# Fitting a nanobody to L-rhamnose mutarotase

This site on bacterial L-rhamnose mutarotase poses a mixed chemical problem. Its helices and loops put acidic and basic side chains beside small nonpolar ones, and a binder must cover that surface without leaving polar groups stripped of water and unpartnered. The binder here is a nanobody. Every structure and every shift in binding described below comes from computation, not experiment.

Target sequence: MNRRFGQIIRLKPEGADAYIRYHSAVWKDVLDTIKQCHITNYSIYHKDNILFAYFEYAGNDFEGDMDKMAADPETQKWWAVVKPLMEPIETRNANEFWADMEEIFHLD

Starting nanobody: QVQLQESGGGLVQAGGSLRLSCAASGNIPVSSAMGWYRQAPGKEREFVAAITRKGEPSYADSVKGRFTISRDNAKNTVYLQMNSLKPEDTAVYYCASLYYVYWGQGTQVTVSS

Predicted structure:
């Protein structure tokens, strides 16, 4: 069974248009790395400068796969252009950029 | 949050070597991939090298074969061995927590002709 993740973060108002434009054409190597790290069904939703992300993880070593993603040079170039457009929420855990959300309902 | 302290910068002749160190402390994120960025005067910061918790390295093309990243997990310390240095390697080098994009204060590396 895949692990499910729901995450939330805010967009800076001045960066929202750029963020949305970047995600209309995510770089191929970034998409390939996401797939190689066993992330599937990955969606990002936007309303009122709030981002919600949903994804599933189908791998066996989540921390190891997150390391591989973060250590990928093309992913780092991608994050360098998109992360400055975002603003972590104040109630996030201390070690988070995207804040993890509690799953309160699930139906297969 | 993670706190990062770089050391080991300095002045060196072209062709020489330096070893940078970065001590990490504080809250460790879900990804503990660490690395180095650098910024030359008037340029944007650029990725240099990364290493996973398991010690798997990656490098920017401009430094492959000349730089080696390593880590000591018992000391929470990451190292950058820089060999065959060139004047274009002159920059402030920042240790980074790669998942959260946190940087240290930076250490100056100057490579003279």
């Amino acid at each position: 069974m895949n692990r499910r993740f729901g995450q939330i973060i805010r967009l800076k108002p001045e960066g929202a248009d750029a963020y949305i434009r970047y995600h209309s054409a995510v770089w191929k190597d970034v998409l390939d790395t996401i797939k190689q790290c066993h992330i599937t069904n990955y969606s990002i939703y936007h309303k009122d400068n709030i981002l919600f992300a949903y994804f599933e993880y189908a791998g066996n070593d989540f921390e190891g796969d997150m390391d591989k993603m973060a250590a990928d040079p093309e992913t780092q170039k991608w994050w360098a252009v998109v992360k400055p457009l975002m603003e972590p929420i104040e109630t996030r855990n201390a070690n988070e950029f995207w804040a993890d959300m509690e799953e309160i309902f699930h139906l297969d | 949050q993670v706190q990062l302290q770089e050391s080991g910068g300095g002045l060196v002749q072209a062709g020489g070597s330096l070893r940078l160190s970065c001590a990490a402390s504080g809250n460790i994120p879900v990804s503990s991939a660490m690395g180095w960025y650098r910024q030359a005067p008037g340029k944007e910061r650029e990725f240099v090298a990364a290493i996973t918790r398991k010690g798997e390295p990656s490098y920017a093309d401009s430094v492959k074969g000349r730089f080696t990243i390593s880590r000591d997990n018992a000391k929470n310390t990451v190292y950058l061995q820089m060999n065959s240095l060139k004047p274009e390697d002159t920059a402030v080098y920042y240790c980074a927590s790669l998942y959260y994009v946190y940087w240290g204060q930076g250490t100056q590396v100057t490579v003279s002709s």

Numbering is sequential along each chain, with no antibody scheme. Residues numbered 61 to 97 below are the target's; all others are the binder's. Each mutant is built on and compared with the incumbent, the best design so far.

## Ser32Lys, Lys54Glu and Ser58Phe

What follows from a new charge in CDR1, plus a charge reversal and an aromatic ring in CDR2?

Predicted affinity decreases. Lys32 gains a salt bridge to the target's Glu63, but Glu54 forfeits the one to Asp61, as expected for like charges. Phe58 rests against Ala71 and Pro73 but cannot make serine's hydrogen bond to the Ala71 backbone. The losses seem to outweigh the gain, and the starting design stays.

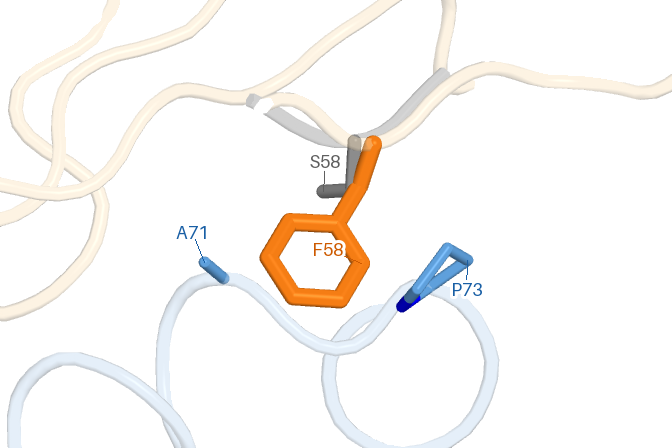
Ser58Phe beside Ala71 and Pro73, with the old side chain gray, the new one orange and target residues blue. Only one of the repeated predictions is pictured each time, with dashes for its possible hydrogen bonds; the text counts only contacts that most of the models share.

## Ile28Thr and Tyr99Arg

How does the binder fare with a hydroxyl added in CDR1 and a cation replacing a CDR3 ring?

Predicted binding is improved. Tyr99 lay against the target's Trp79, its backbone bonded to Lys83. Arg99 instead forms salt bridges with Glu63 and Asp67 and leans on Met66, while Tyr102 gains a hydrogen bond to Asn95. Ile28 only grazed the target and Thr28 has no lasting contact, so charge pairing is the likelier cause. Both edits carry forward.

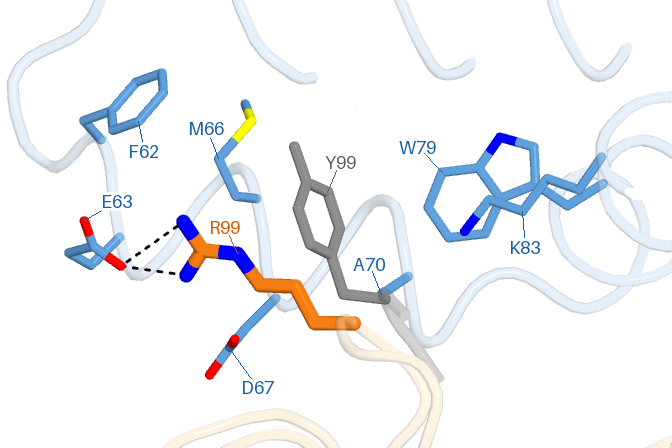
Tyr99Arg among the target's Glu63, Met66, Asp67, Trp79 and Lys83.

## Thr52Met, Glu56Asp and Tyr100Phe

What if CDR2 has one side chain lengthened and another shortened, and CDR3 loses a hydroxyl?

Predicted affinity decreases sharply. Met52 keeps threonine's contact with the target's Asp67 and reaches Lys68, which Glu56 brushed and Asp56 no longer holds. Phe100 sits against Asn95 as tyrosine did. These small shifts do not explain so large a drop.

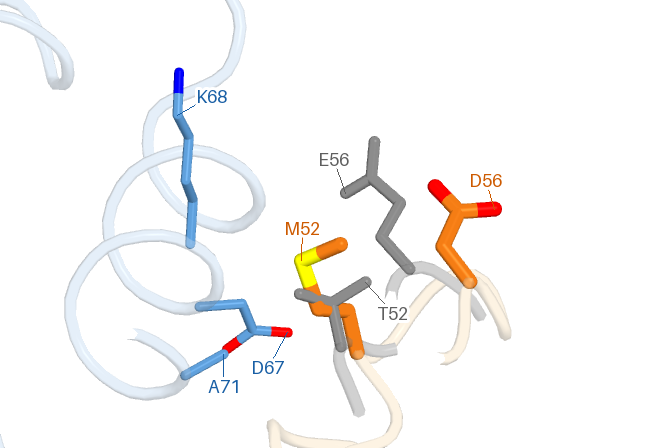
Thr52Met and Glu56Asp near the target's Asp67, Lys68 and Ala71.

## Ala33Lys, Arg53Tyr and Arg99Ile

What happens when CDR1 gains a cation while CDR2 and CDR3 each lose one?

This mutant is far less likely to bind, by the model, and has no reliable placement. In the incumbent, all the edited positions engage the target's Asp67: Ala33 and Arg53 by backbone hydrogen bonds, Arg99 by charge. Isoleucine cannot form a salt bridge, and lysine may crowd the space alanine occupies.

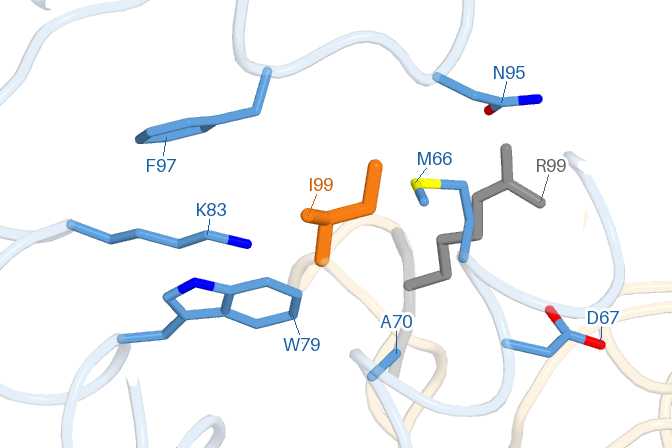
Arg99Ile, laid onto the incumbent's pose, near the target's Met66, Asp67 and Ala70.

## Ser32Arg, Ala33Pro and Tyr100Met

How do arginine and proline in CDR1 combine with methionine in CDR3?

They are predicted to diminish binding greatly. Pro33 still touches the target's Asp67 but lacks the backbone NH to donate alanine's hydrogen bond. Thr52 and Arg53 also let go of Asp67, suggesting that the disturbance spreads. Arg32 only skims Glu63, and Met100 keeps the contact with Asn95, though Tyr102 loses its bond there.

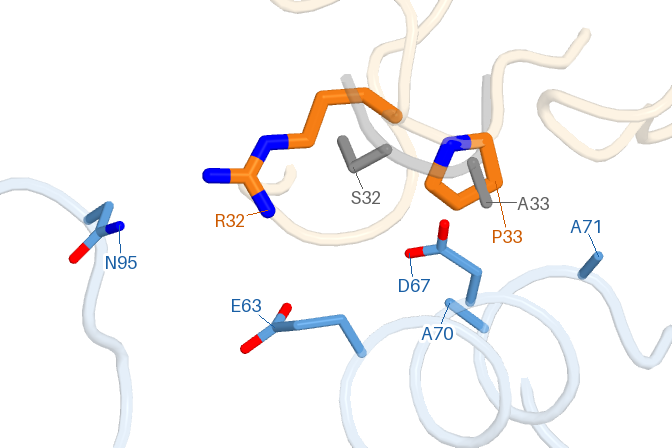
Ala33Pro and Ser32Arg near the target's Glu63, Asp67 and Ala70.

## Arg53Lys, Ser58Lys and Tyr100Arg

What is the effect of two lysines in CDR2 and an arginine in CDR3?

Predicted binding is essentially unchanged, so the incumbent stays. Lys53 preserves the backbone bond to the target's Asp67, and Arg100 still lies against Asn95. Lys58 trades the Ala71 hydrogen bond for a salt bridge with Asp72, while the framework's Tyr37 and Phe47 lose Gln76. Gains and losses may simply cancel.

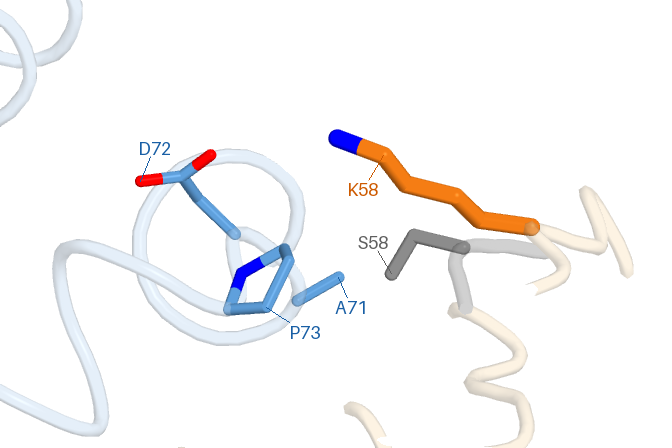
Ser58Lys beside the target's Ala71, Asp72 and Pro73.

## Ser31Asn, Ala50Gln and Tyr102Phe

What comes of adding amides to CDR1 and CDR2 and taking a hydroxyl from CDR3?

The combination is expected to hurt badly, and the model cannot settle on a complex. Ala50 fitted against the target's Ala71, where glutamine may be too large. Phe102 lacks the hydroxyl that could bond to Asn95. Ser31 hardly touched Asp67, making it a less obvious suspect.

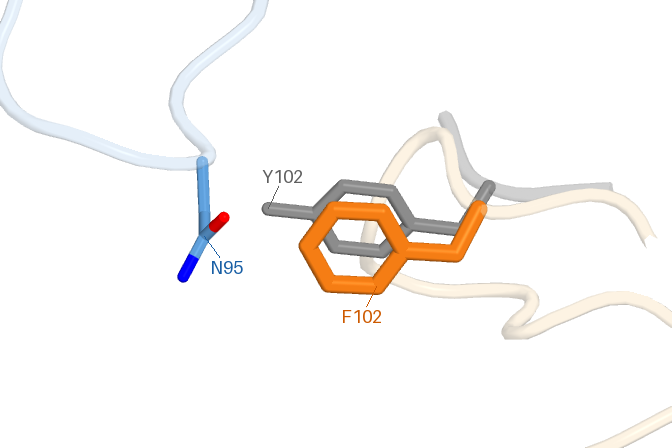
Tyr102Phe, laid onto the incumbent's pose, next to the target's Asn95.

## Val30Asn, Ser32Gly and Arg53Lys

How does a more polar, more flexible CDR1 fare alongside a conservative CDR2 swap?

Predicted affinity increases, and all three edits enter the incumbent. The contacts do not show why. Position 30 stays clear of the target, Gly32 grazes Asp67 as serine did, and Lys53 retains its backbone bond to that residue. Glycine may let the loop settle more easily, but that is conjecture.

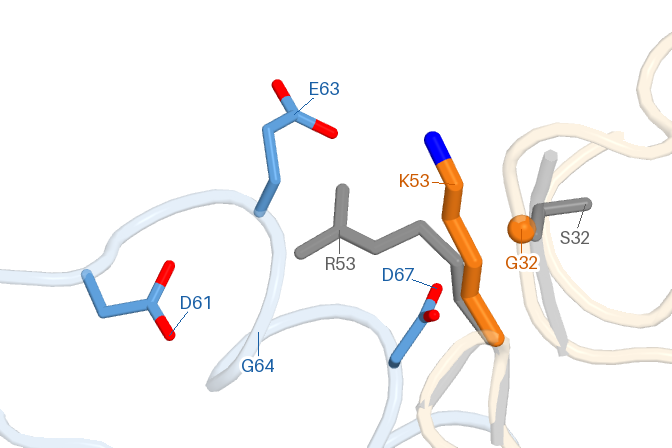
Arg53Lys and Ser32Gly near the target's Asp61, Glu63 and Asp67.

## Asn27Tyr, Leu98Glu and Tyr102Ser

What if CDR1 gains a ring while CDR3 loses one and takes on an acid?

Predicted binding is greatly reduced, with no trustworthy docked structure. Asn27 had no regular partner, but Leu98 covered the target's Ala70, whose methyl group offers a carboxylate nothing. Ser102 is probably too short to reproduce tyrosine's packing and hydrogen bond at Asn95.

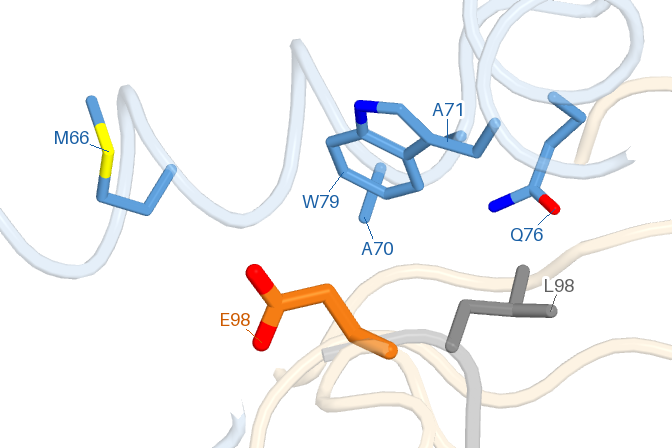
Leu98Glu near the target's Met66, Ala70, Gln76 and Trp79.

## Leu98Asn, Arg99Gln and Tyr100Ser

How does a run of neutral polar residues in CDR3 perform?

By the model, this mutant is much less likely to bind, and its position on the target is uncertain. Gln99 cannot supply arginine's charge to the target's Glu63 and Asp67, and Asn98 is a poorer nonpolar partner for Ala70. Ser100 removes the ring beside Asn95, though that need not be the cause.

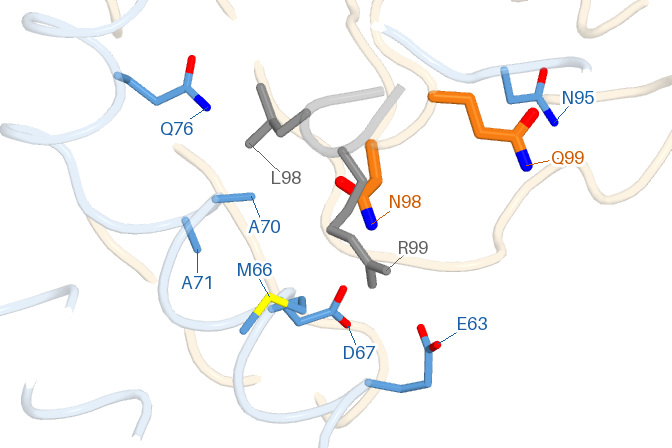
Arg99Gln and Leu98Asn, laid onto the incumbent's pose, near the target's Glu63, Asp67 and Ala70.

## Gly32Arg, Ala33Tyr and Glu56Tyr

What do larger side chains in CDR1 and CDR2 do?

Predicted affinity decreases steeply, and no convincing binding mode emerges. Gly32 and Ala33 lay beside the target's Asp67, with Ala33 bonded to it through the backbone. Added bulk plausibly prevents so close an approach. Glu56 had only a glancing contact with Lys68.

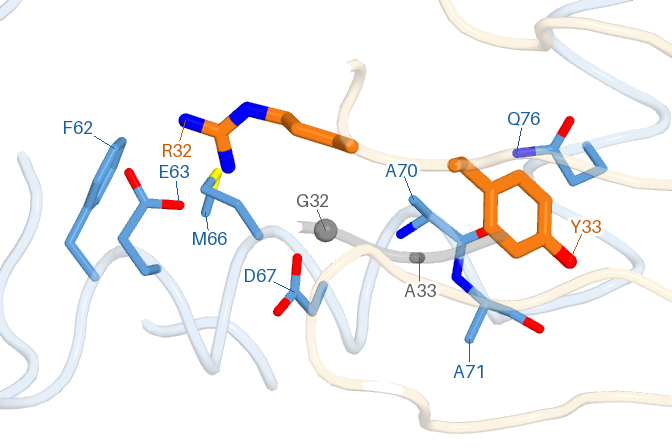
Ala33Tyr and Gly32Arg near the target's Glu63, Met66, Asp67 and Ala70.

## Ser31Arg, Glu56Gly and Arg99His

What happens when CDR1 gains an arginine, CDR2 sheds an acid and CDR3 takes a histidine?

Predicted binding is reduced. Neither Arg31 nor Gly56 holds the target. His99 keeps the packing on Met66 and Ala70 and hydrogen bonds to Asp67 and, by its backbone, Lys83. Being shorter and mostly neutral, however, it loses arginine's salt bridges. A new bridge from Lys53 to Glu63 apparently does not compensate.

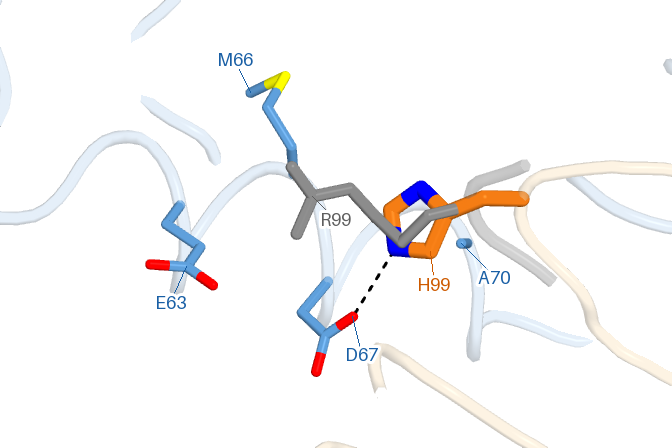
Arg99His beside the target's Glu63, Met66, Asp67 and Ala70.

## Pro29Phe, Ser31Ile and Tyr100Ala

How does a more hydrophobic CDR1 work with a trimmed CDR3 side chain?

The edits are predicted to boost binding, and all are kept. Pro29 and Ser31 had no stable contacts. Now Phe29 and Asn27 both make backbone hydrogen bonds to the target's Asn95, which Ile31 brushes and Ala100 still touches. Replacing proline frees an NH, and removing the tyrosine ring may make room for CDR1. Leu98 leaves Ala70, while Arg99 also packs against Asp67.

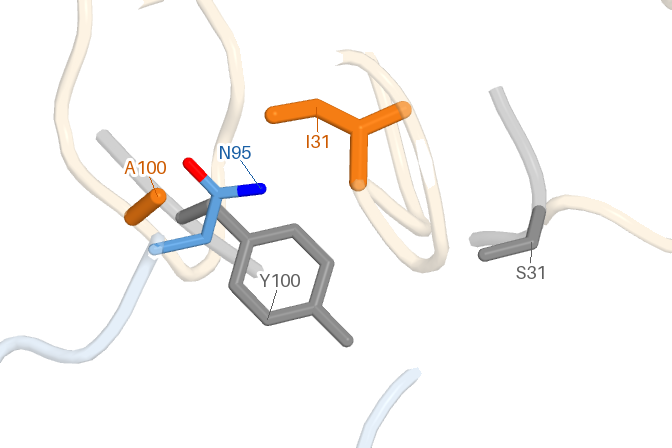
Tyr100Ala and Ser31Ile beside the target's Asn95.

## Gly32Asp, Ser58Val and Arg99Gly

What results from an acid in CDR1, a branched residue in CDR2 and a glycine in CDR3?

The set is expected to hurt severely, leaving no dependable model of the complex. Gly99 removes the cation serving the target's Glu63 and Asp67, while Asp32 would bring a like charge near them. Val58 lacks serine's hydroxyl for the Ala71 backbone. Any of these could contribute.

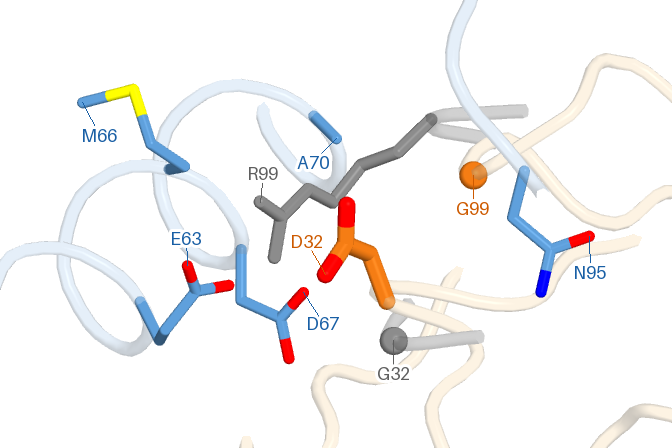
Arg99Gly and Gly32Asp, laid onto the incumbent's pose, near the target's Glu63, Met66 and Asp67.

## Leu98Gln and Arg99His

How do glutamine and histidine fare side by side in CDR3?

Predicted affinity decreases greatly. His99 again offers the target's Asp67 a hydrogen bond in place of salt bridges. Gln98 moves from leucine's contact with Gln76 to Ala70 and a backbone bond with Lys83. Val101 loses Lys83 and Tyr102 its bond to Asn95, suggesting that the loop sits differently.

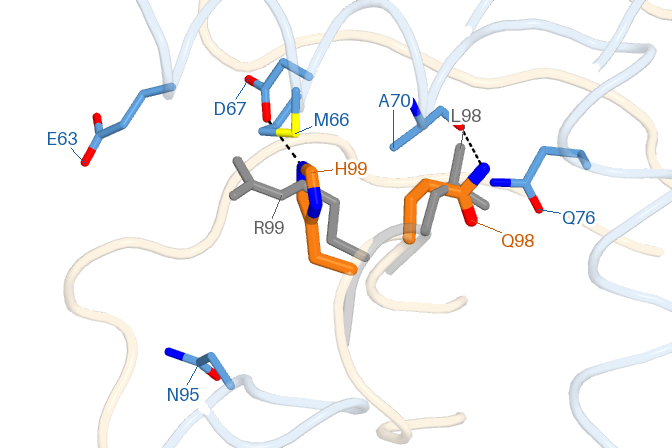
Arg99His and Leu98Gln near the target's Glu63, Asp67, Ala70 and Gln76.

## Phe29Ser, Lys53Arg and Val101Gly

What if CDR1 and CDR3 each lose a hydrophobic side chain while CDR2 regains arginine?

This mutant is less likely to bind, by the model. Arg53 gains salt bridges to the target's Glu63 and Asp67, but Arg99 loses its bridge to Asp67, perhaps through competition. Ser29 drops the backbone bond to Asn95, though Asn30 picks one up. Gly101 gives up valine's packing on Lys83 and Phe97, which new backbone bonds from Leu98 may not replace.

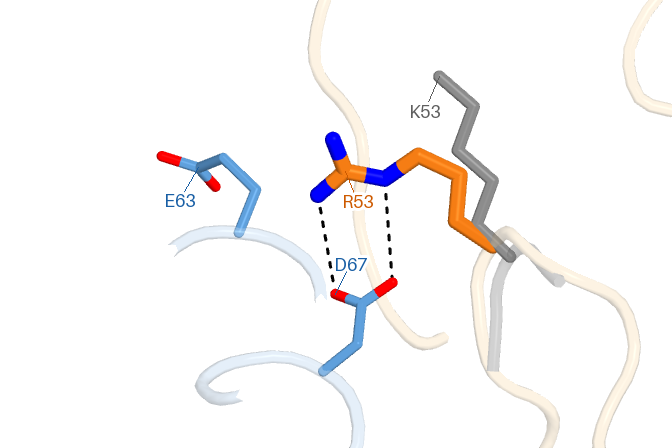
Lys53Arg beside the target's Glu63 and Asp67.

## The resulting design

The best design carries Ile28Thr, Pro29Phe, Val30Asn, Ser31Ile, Ser32Gly, Arg53Lys, Tyr99Arg and Tyr100Ala. Its predicted binding is greatly improved over the start, and its interface is modelled with confidence.

Final nanobody: QVQLQESGGGLVQAGGSLRLSCAASGNTFNIGAMGWYRQAPGKEREFVAAITKKGEPSYADSVKGRFTISRDNAKNTVYLQMNSLKPEDTAVYYCASLRAVYWGQGTQVTVSS

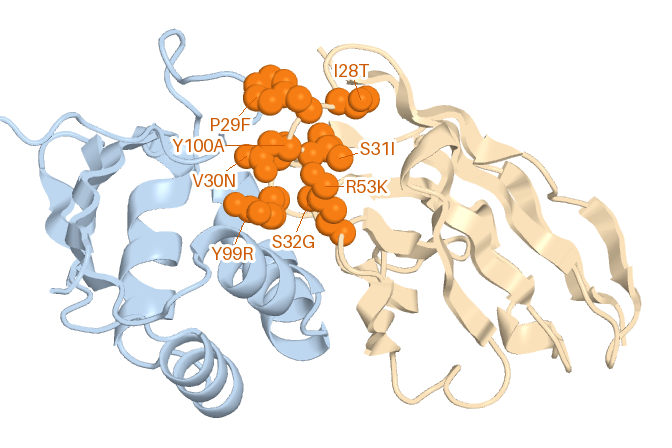
The final complex, with the target pale blue, the binder pale orange and side chains that differ from the start as orange spheres.

## What this target asks of a binder

Every mutant combines edits, so preferences at single positions are inferences. The predictions favor arginine at binder position 99, pairing with the target's Glu63 and Asp67. Asp67 also takes backbone hydrogen bonds from Ala33 and Lys53 and packs against Thr52, and small residues at 32 and 33 appear to suit that close approach. Lys54 supplies a cation for Asp61.

Nearby, the predictions favor a compact Ala50 against the target's Ala71, Ser58 bonding to the Ala71 backbone, and nonpolar Leu98 against Gln76, supported by framework Tyr37 and Phe47. Val101 covers Lys83 and Phe97. The target's Asn95 is met by the CDR1 backbone, a small Ala100 and the hydrogen bonding of Tyr102.

The predictions disfavor bulk or proline at 33, charged residues at 32, an acid at 54, polar replacements for Leu98 and, most consistently, giving up Arg99. Added salt bridges elsewhere bring no predicted gain when existing contacts are lost along the way.